# Refining a nanobody against a Chloroflexota calcium-binding protein

The starting design was a 122-residue nanobody modelled against a calcium-binding protein from Chloroflexota.

Target sequence: MDKERLRDLFEEATVDCYDEDEQFTGIFYALAEGDLNFPLKARALGDLVEVVDLDGKNSSPRRGITALVRKGDQEYPVALADLEFVDPDPASAEWLEVYRYWLSLTW

Starting nanobody: EVQLQASGGGFVQPGGSLRLSCAASGSTFNVKLIGWFRQAPGKEREFVSAISIGSTGNSYYADSVKGRFTISRDNSKNTVYLQMNSLRAEDTATYYCAPARLRFRRVIPEYWGQGTQVTVSS

Modelled complex:
């Protein structure tokens, strides 16, 4: 994704935000209630899983975004930043990059 | 794909209450929000309220209805409710429920179904 597009999406998710916690909230809801299209294929430490939702209760500015992943009959939380996505759709891919950009600014 | 059916409209006096229902059939997987919208005669359709279907649990309200309307869902019935209290004449409209997504801090409907009429009059 080019830098202008990235900044446009970031600015739209963080409009009227004055601190990192507000920015996190804007980005989280843009992903969770906006443009992430589940399921998303990913690898968790090499293990192929599906992301089926984001876990709002286990997501916070300090913790970062937590995804709910499924493998077979099991469903469990994994940090979104620890997932390696496999061929995500274009909209999901862009928004995942927006989240990584926010992480680079705050960490 | 999800199909939504709005119901529960009717005639009520100012200060009264009504409960609207939005029944979902089909799969709600990857449905982000279910939202209520309304359109009064001669006006544009406007946002009323929305509730998250996923794990976030958020509810959203237009400023004009905050404190008077409450959105909720019953997971066992795949139904979203809009409890409308302290109704006013300006709440008169056709009410629609729709699957929705959050885009740029706005609740954007994806589809429209048929609406239910709410009339508030003396």
């Amino acid at each position: 994704m080019d830098k202008e597009r990235l900044r446009d999406l970031f600015e739209e998710a963080t409009v009227d935000c004055y601190d990192e916690d507000e920015q996190f909230t804007g980005i989280f809801y843009a992903l969770a209630e906006g443009d992430l299209n589940f399921p998303l294929k990913a690898r968790a430490l090499g293990d192929l899983v599906e992301v089926v939702d984001l876990d709002g209760k286990n997501s916070s500015p300090r913790r970062g975004i937590t995804a709910l992943v499924r493998k077979g009959d099991q469903e469990y939380p994994v940090a979104l930043a620890d997932l390696e996505f496999v061929d995500p759709d274009p909209a999901s891919a862009e928004w995942l990059e927006v989240y990584r950009y926010w992480l680079s600014l705050t960490w | 794909e999800v199909q939504l059916q709005a119901s529960g409209g009717g005639f009520v006096q100012p200060g009264g209450s009504l409960r609207l229902s939005c029944a979902a059939s089909g799969s709600t997987f990857n449905v982000k929000l279910i939202g209520w919208f309304r359109q009064a005669p001669g006006k544009e359709r406007e946002f009323v309220s929305a509730i998250s279907i996923g794990s976030t649990g958020n509810s959203y309200y237009a400023d004009s209805v905050k404190g008077r309307f409450t959105i909720s869902r019953d997971n066992s019935k795949n139904t979203v409710y809009l409890q409308m209290n302290s109704l006013r004449a300006e709440d008169t409209a056709t009410y629609y429920c729709a699957p929705a997504r959050l885009r740029f801090r706005r609740v954007i409907p994806e589809y429209w179904g048929q609406g239910t009429q709410v009339t508030v009059s003396s």

All three binding loops met the target. CDR1 lay against target Phe38, CDR2 reached from target Tyr29 to Asp53, and CDR3 spanned target Glu12 and Asp35. Each loop also touched target Glu33, as did the binder's framework residue Tyr60. Residues are numbered sequentially along each chain, not by an antibody scheme.

Every complex here was modelled, and every binding outcome is a prediction, not a measurement. Each step altered the parent, meaning the best design so far, and was judged against it.

## Step 1: F29S

Binder Phe29 in CDR1, which rested against target Phe38, Pro39 and Val52, became serine. The variant's predicted affinity stayed about level with the parent's, and it was not kept. Serine only grazed target Phe38, suggesting that the ring's contacts brought little net benefit.

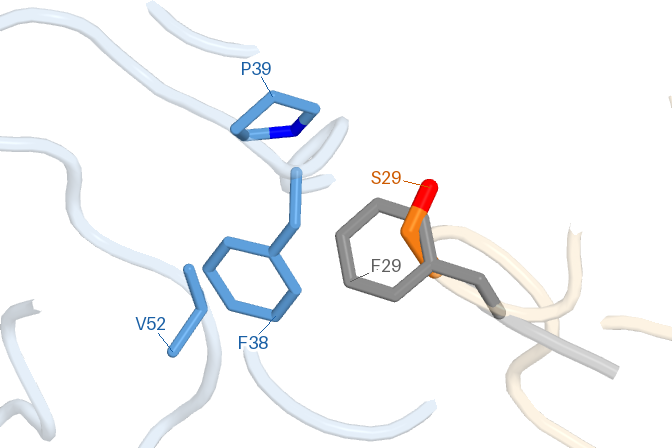
F29S beside target Phe38, Pro39 and Val52, with the old side chain gray, the new one orange and target residues blue. Dashes in these pictures mark polar contacts in a single prediction; the text follows the consensus of the predictions, so the two can differ.

## Step 2: L102F and R105Q

In CDR3, binder Leu102 lay against target Tyr29 and Glu33, sharing a backbone hydrogen bond with the latter, while binder Arg105 touched target Val15 and bonded to its backbone. They became phenylalanine and glutamine. Predicted affinity went down, and the parent stayed. The variant could not be placed reliably, so neither substitution could be singled out.

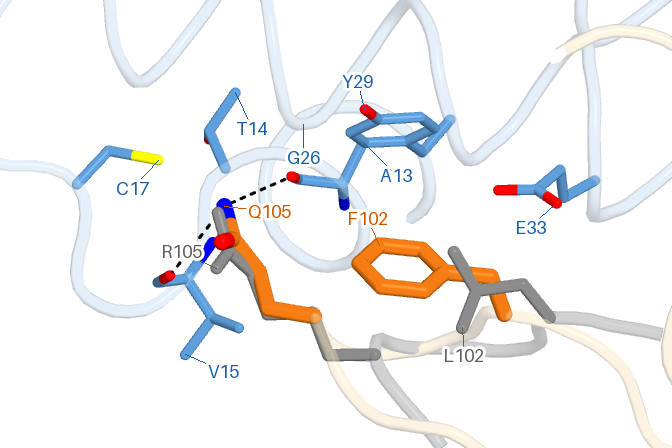
L102F and R105Q, with target residues including Val15, Tyr29 and Glu33.

## Step 3: R101K

Lysine replaced binder Arg101 in CDR3, which hydrogen-bonded to target Asn37 and the backbone of Gly34. The prediction flagged R101K as probably looser than the parent. Lysine still touched target Gly34 and formed a salt bridge with Asp35, while binder Ser52 gained a bond to target Glu33. These apparently did not repay the hydrogen bonds lost with arginine.

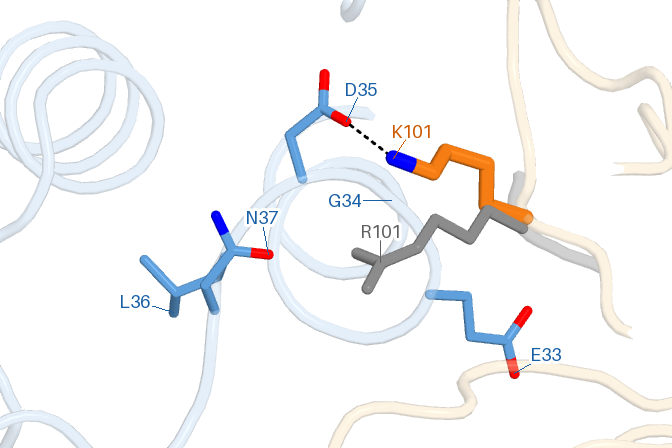
R101K beside the target stretch from Glu33 to Asn37.

## Step 4: F29W

Binder Phe29, still against target Phe38, Pro39 and Val52, was enlarged to tryptophan. The computed call was no real difference, and the parent stayed. Tryptophan contacted only target Pro39, and binder Asn30 gained a hydrogen bond to target Asn37. A larger ring seemed to offer no advantage.

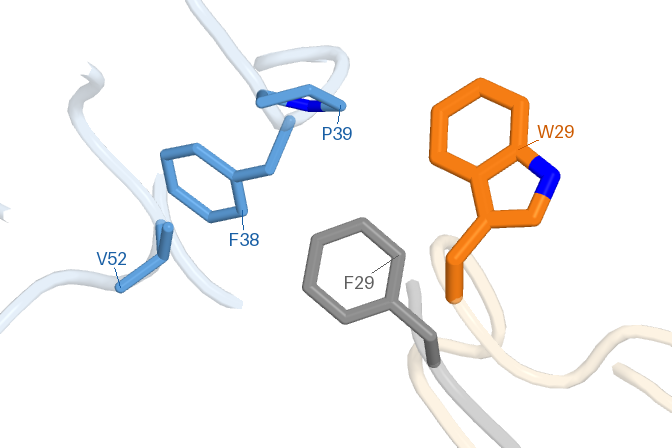
F29W with target Phe38, Pro39 and Val52.

## Step 5: T56D

Aspartate replaced binder Thr56 in CDR2, which nestled against target Phe28, Tyr29 and Glu33 and hydrogen-bonded to that glutamate. The variant's predicted affinity sank far below the parent's. No dependable binding arrangement emerged. Plausibly, exchanging a hydroxyl for a carboxylate removed a hydrogen-bond donor and repelled target Glu33.

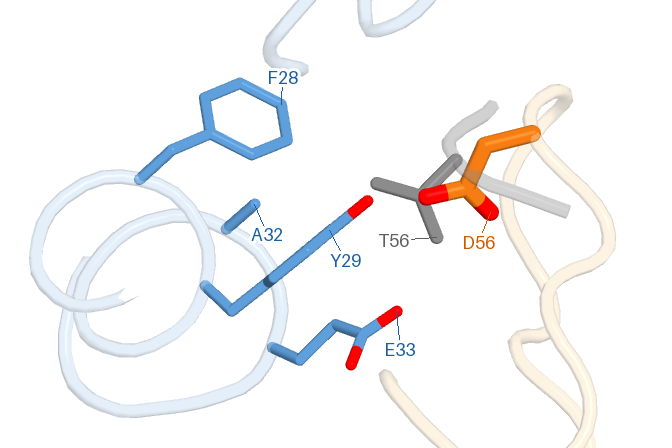
T56D laid onto the parent's pose, with target Phe28, Tyr29, Ala32 and Glu33.

## Step 6: K32I

Binder Lys32 in CDR1, which ran alongside target Glu33 and bonded to the backbone of target Leu36, became isoleucine. Predicted affinity fell steeply. The model gave no trustworthy contacts, but a short side chain that branches near the backbone may have fitted poorly where slender lysine had lain.

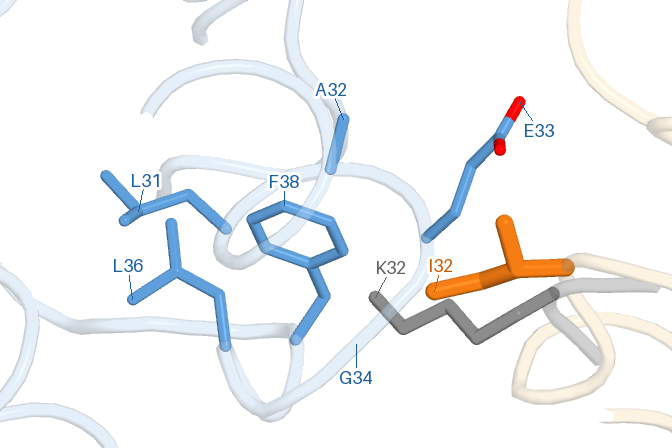
K32I laid onto the parent's pose, near target Glu33, Leu36 and Phe38.

## Step 7: L33Y and F104I

Binder Leu33 in CDR1 touched target Glu33, and binder Phe104 in CDR3 touched target Glu12. They became tyrosine and isoleucine. The pair was flagged in the prediction as much looser than the parent. Its placement was uncertain. Tyrosine may have crowded target Glu33, although either substitution could have been responsible.

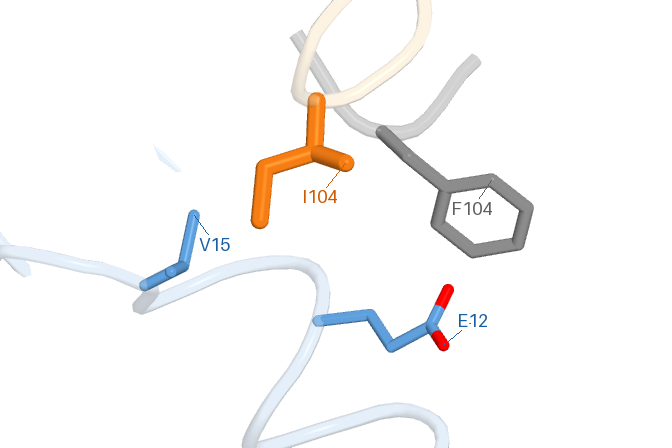
F104I laid onto the parent's pose, with target Glu12 and Val15.

## Step 8: R103K

Lysine replaced binder Arg103, the CDR3 residue that formed a salt bridge with target Asp35. The computed call was essentially no difference, so the starting design remained the parent. Lysine lay against the aspartate and preserved the bridge, suggesting that either positive side chain could serve.

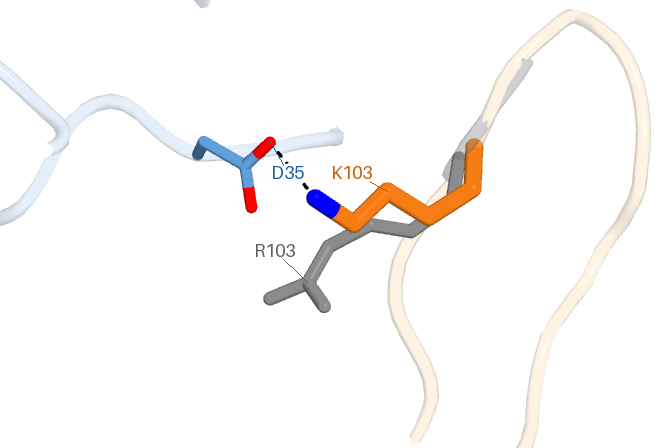
R103K beside target Asp35.

## Step 9: L102E

Binder Leu102, seated against target Tyr29 and Glu33, became glutamate. The variant's expected affinity dropped far below the parent's. No reliable complex was obtained. The substitution probably sacrificed hydrophobic contact with the tyrosine while bringing negative charge close to the target's glutamate.

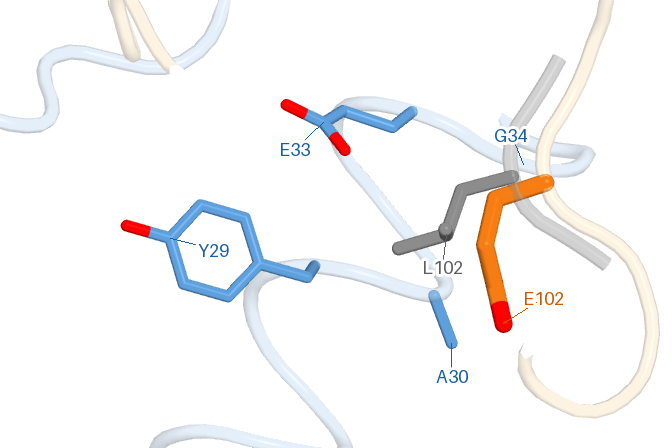
L102E with target Tyr29, Ala30, Glu33 and Gly34.

## Step 10: G54R and F104H

Binder Gly54 in CDR2, which only brushed target Asp53, became arginine, and binder Phe104, against target Glu12, became histidine. Predicted affinity went up sharply, and this variant became the parent.

Arg54 reached target Phe38, hydrogen-bonded to the backbone of target Val52 and formed a salt bridge with target Asp53. His104 kept the contact with target Glu12. Elsewhere, binder Phe29 met target Arg70, and binder Asn30 and Ser52 gained bonds to target Asn37 and Glu33, respectively, while binder Asn58 lost its bond to target Tyr29. Arginine's added reach and complementary charge offered a likely explanation, but neither substitution was tested alone, so the gain belonged to the pair.

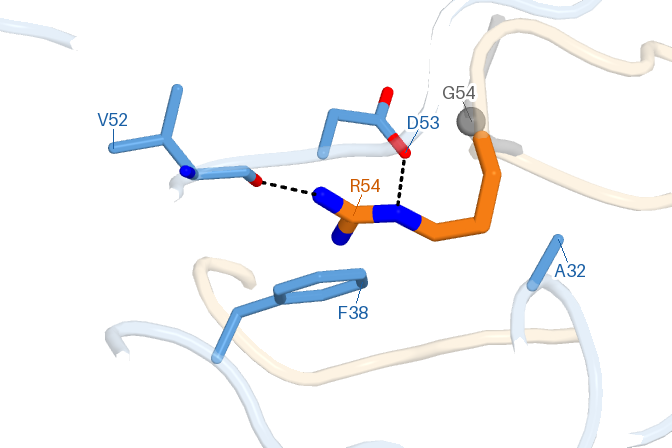
G54R with target Ala32, Phe38, Val52 and Asp53.

## Step 11: R101Q

Glutamine replaced binder Arg101, which bonded to target Asn37 and the Gly34 backbone. The prediction flagged R101Q as far looser than the parent. Glutamine made only glancing contact with target Glu33 and Gly34. Binder Asn30 lost its bond to target Asn37, binder Phe29 left target Arg70, and binder Asn58 switched its bond from target Glu33 to Tyr29. Together with R101K, this suggested a need for arginine's long reach and hydrogen-bonding guanidinium group.

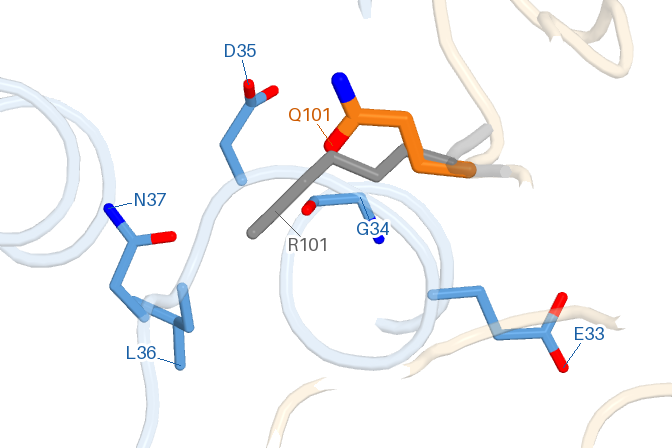
R101Q beside target Glu33 through Asn37.

## Step 12: T56H

Binder Thr56, touching target Phe28 and Tyr29 and bonded to Glu33, became histidine. The computed call was much worse. Histidine retained those contacts and added target Ala32, and new hydrogen bonds appeared in CDR1 and CDR3. Within CDR2, however, binder Ser52 and Arg54 lost their packing against target Glu33 and Phe38, and binder Ser55 lost its bond to target Gly56. The ring may have unseated its own loop, a reminder to look beyond the substituted residue.

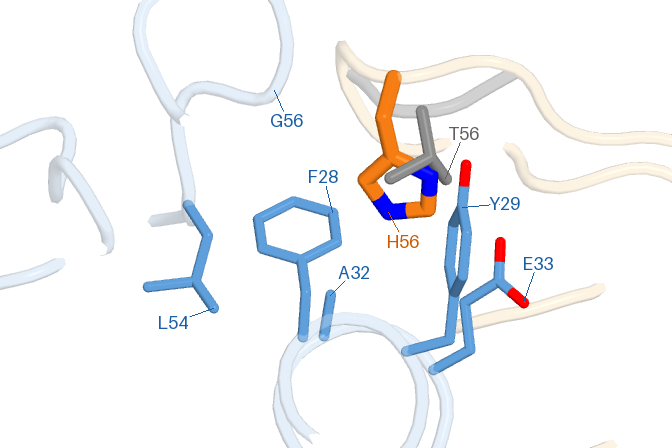
T56H among target residues including Phe28, Tyr29, Ala32 and Glu33.

## Step 13: I108E

Binder Ile108 in CDR3, which had no lasting contact with the target, became glutamate. The variant's predicted affinity rose above the parent's, and I108E was carried forward. Glutamate made no persistent contact either, though the backbone of binder His104 gained a hydrogen bond to target Glu12. Direct contacts did not explain the gain; a shift in loop shape was one possibility.

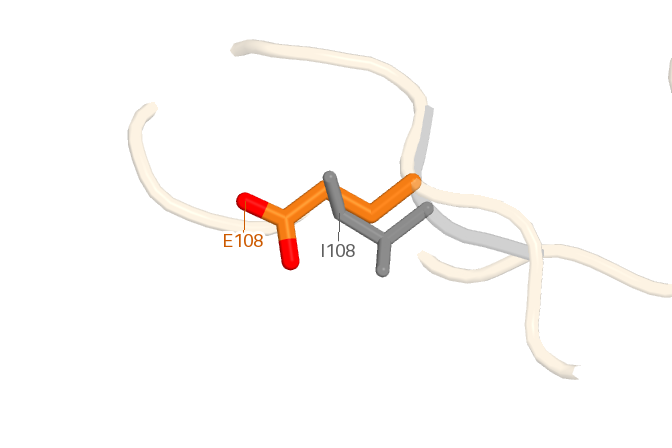
I108E, with no target residue near enough to be drawn.

## Step 14: F29S

Serine again replaced binder Phe29, which lay against target Phe38, Pro39 and Val52, now in a parent carrying G54R, F104H and I108E. Predicted affinity went up, and the variant became the parent. As before, serine merely skimmed target Phe38, so its contacts did not account for the improvement. Since the same substitution had been neutral in step 1, its value apparently depended on the rest of the binder.

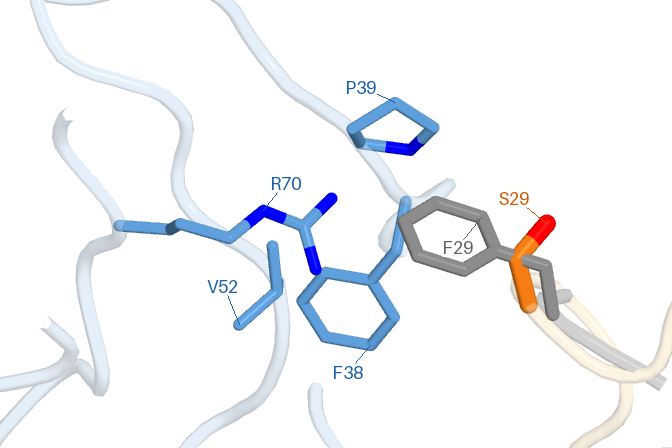
F29S with target Phe38, Pro39, Val52 and Arg70.

## Step 15: T56R

Arginine replaced binder Thr56 at its seat against target Phe28 and Tyr29, where it bonded to Glu33. T56R was flagged as much looser than the parent in the prediction. Arginine gave up those contacts and touched target Gly56 instead. Binder Arg54 lost contact with target Phe38, and binder Asn58 lost its bond to target Glu33. Despite a charge that suited the glutamate, arginine was probably too large for the site.

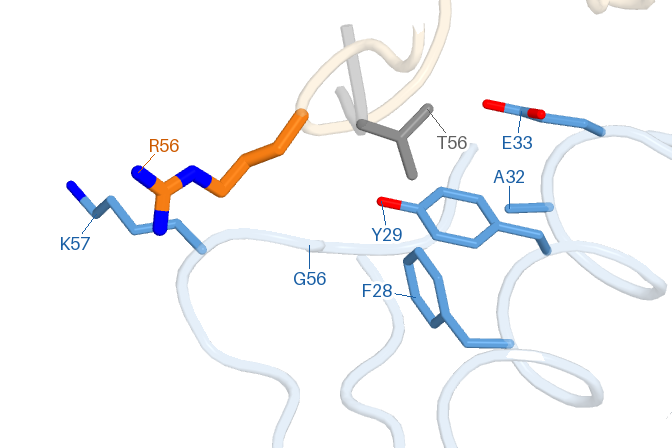
T56R with target residues including Phe28, Tyr29, Glu33 and Gly56.

## Step 16: K32M

Binder Lys32, which now touched target Glu33 and Phe38 and bonded to the Leu36 backbone, became methionine. The computed call was no appreciable difference, and the parent stayed. Methionine kept the packing without the bond. Binder Arg101 gained a bond to the backbone of target Leu36, while binder His104 lost its backbone bond to target Glu12. Set beside K32I, this implied that a slim, flexible shape mattered more than charge.

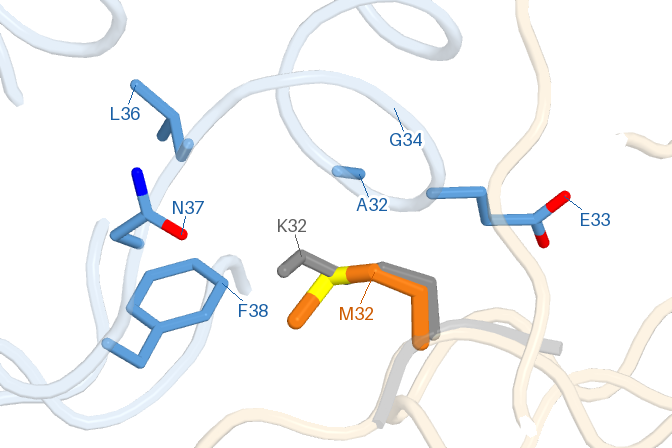
K32M near target Glu33, Leu36 and Phe38.

## Step 17: N30D and R103K

Binder Asn30 in CDR1 hydrogen-bonded to target Asn37 and the Phe38 backbone, and binder Arg103 paired with target Asp35. They became aspartate and lysine. The variant's modelled affinity fell far below the parent's. Lysine kept the salt bridge, but aspartate retained only a faint contact with target Phe38. R103K alone had been neutral in an earlier parent, so N30D was the likelier cause, perhaps because aspartate lacks asparagine's hydrogen-bond donor.

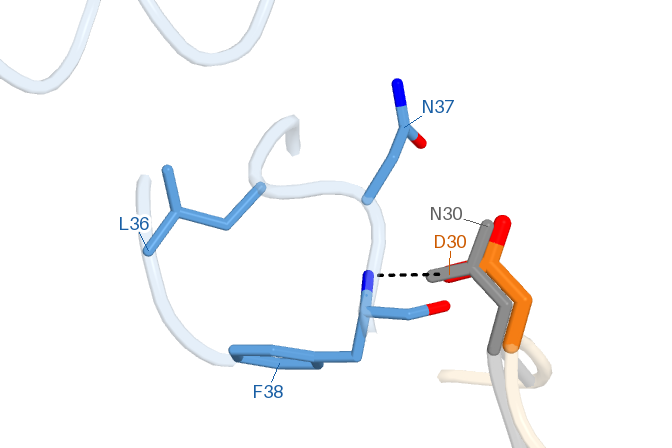
N30D beside target Leu36, Asn37 and Phe38.

## Step 18: K32R

Arginine replaced binder Lys32, which lay against target Glu33 and Phe38 and bonded to the Leu36 backbone. Predicted affinity went down markedly, and the parent was retained. Arginine reproduced those contacts, but nearby binder Asn30 lost its bonds to target Asn37 and Phe38. The broader guanidinium group may have displaced this neighbour.

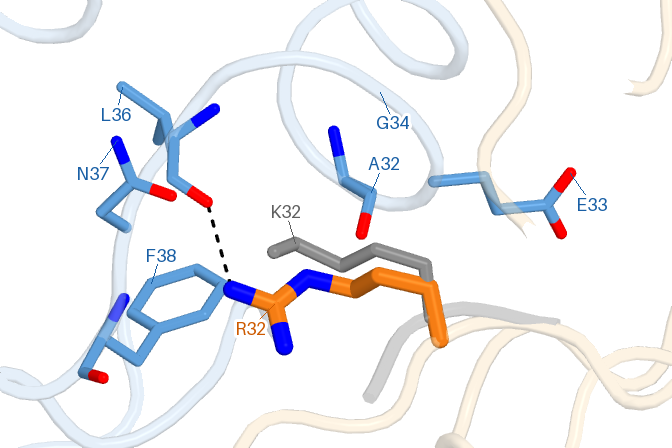
K32R near target Glu33, Leu36, Asn37 and Phe38.

## The resulting design

The best design came from step 14 and carried F29S, G54R, F104H and I108E. It was predicted to bind far better than the starting nanobody, with a confidently modelled interface.

Final nanobody: EVQLQASGGGFVQPGGSLRLSCAASGSTSNVKLIGWFRQAPGKEREFVSAISIRSTGNSYYADSVKGRFTISRDNSKNTVYLQMNSLRAEDTATYYCAPARLRHRRVEPEYWGQGTQVTVSS

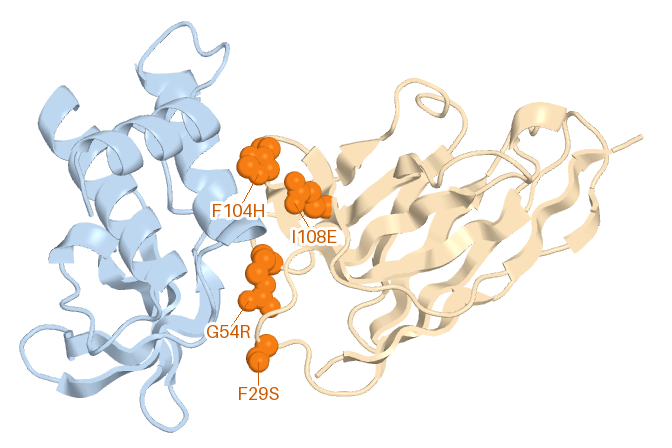
The whole final complex, with the target pale blue, the binder pale orange and side chains that differ from the start as orange spheres.

## What this target wants from a binder

The predictions favored a binder that surrounded target Glu33 with hydrogen bonds, supplied by binder Ser52, Thr56, Asn58, Tyr60 and the backbone of Leu102. They also favored donors facing the target stretch from Gly34 to Phe38, particularly arginine at binder position 101 and probably asparagine at 30.

Shape appeared to matter as much as charge. Binder position 56 preferred small, neutral threonine to aspartate, histidine or arginine. Position 32 accepted slender lysine or methionine but not isoleucine or arginine, and position 102 did best with leucine. Either arginine or lysine served at 103, opposite target Asp35.

The largest predicted gain came from pairing binder Arg54, against target Phe38, Val52 and Asp53, with binder His104, against target Glu12. Glutamate at binder position 108 and then serine at 29 helped in that background, despite making little or no contact.

The predictions argued against acidic side chains at binder positions 56, 102 and probably 30, and against extra bulk at 32 or 56, where even a positive charge facing this acidic surface came at the cost of neighbouring contacts.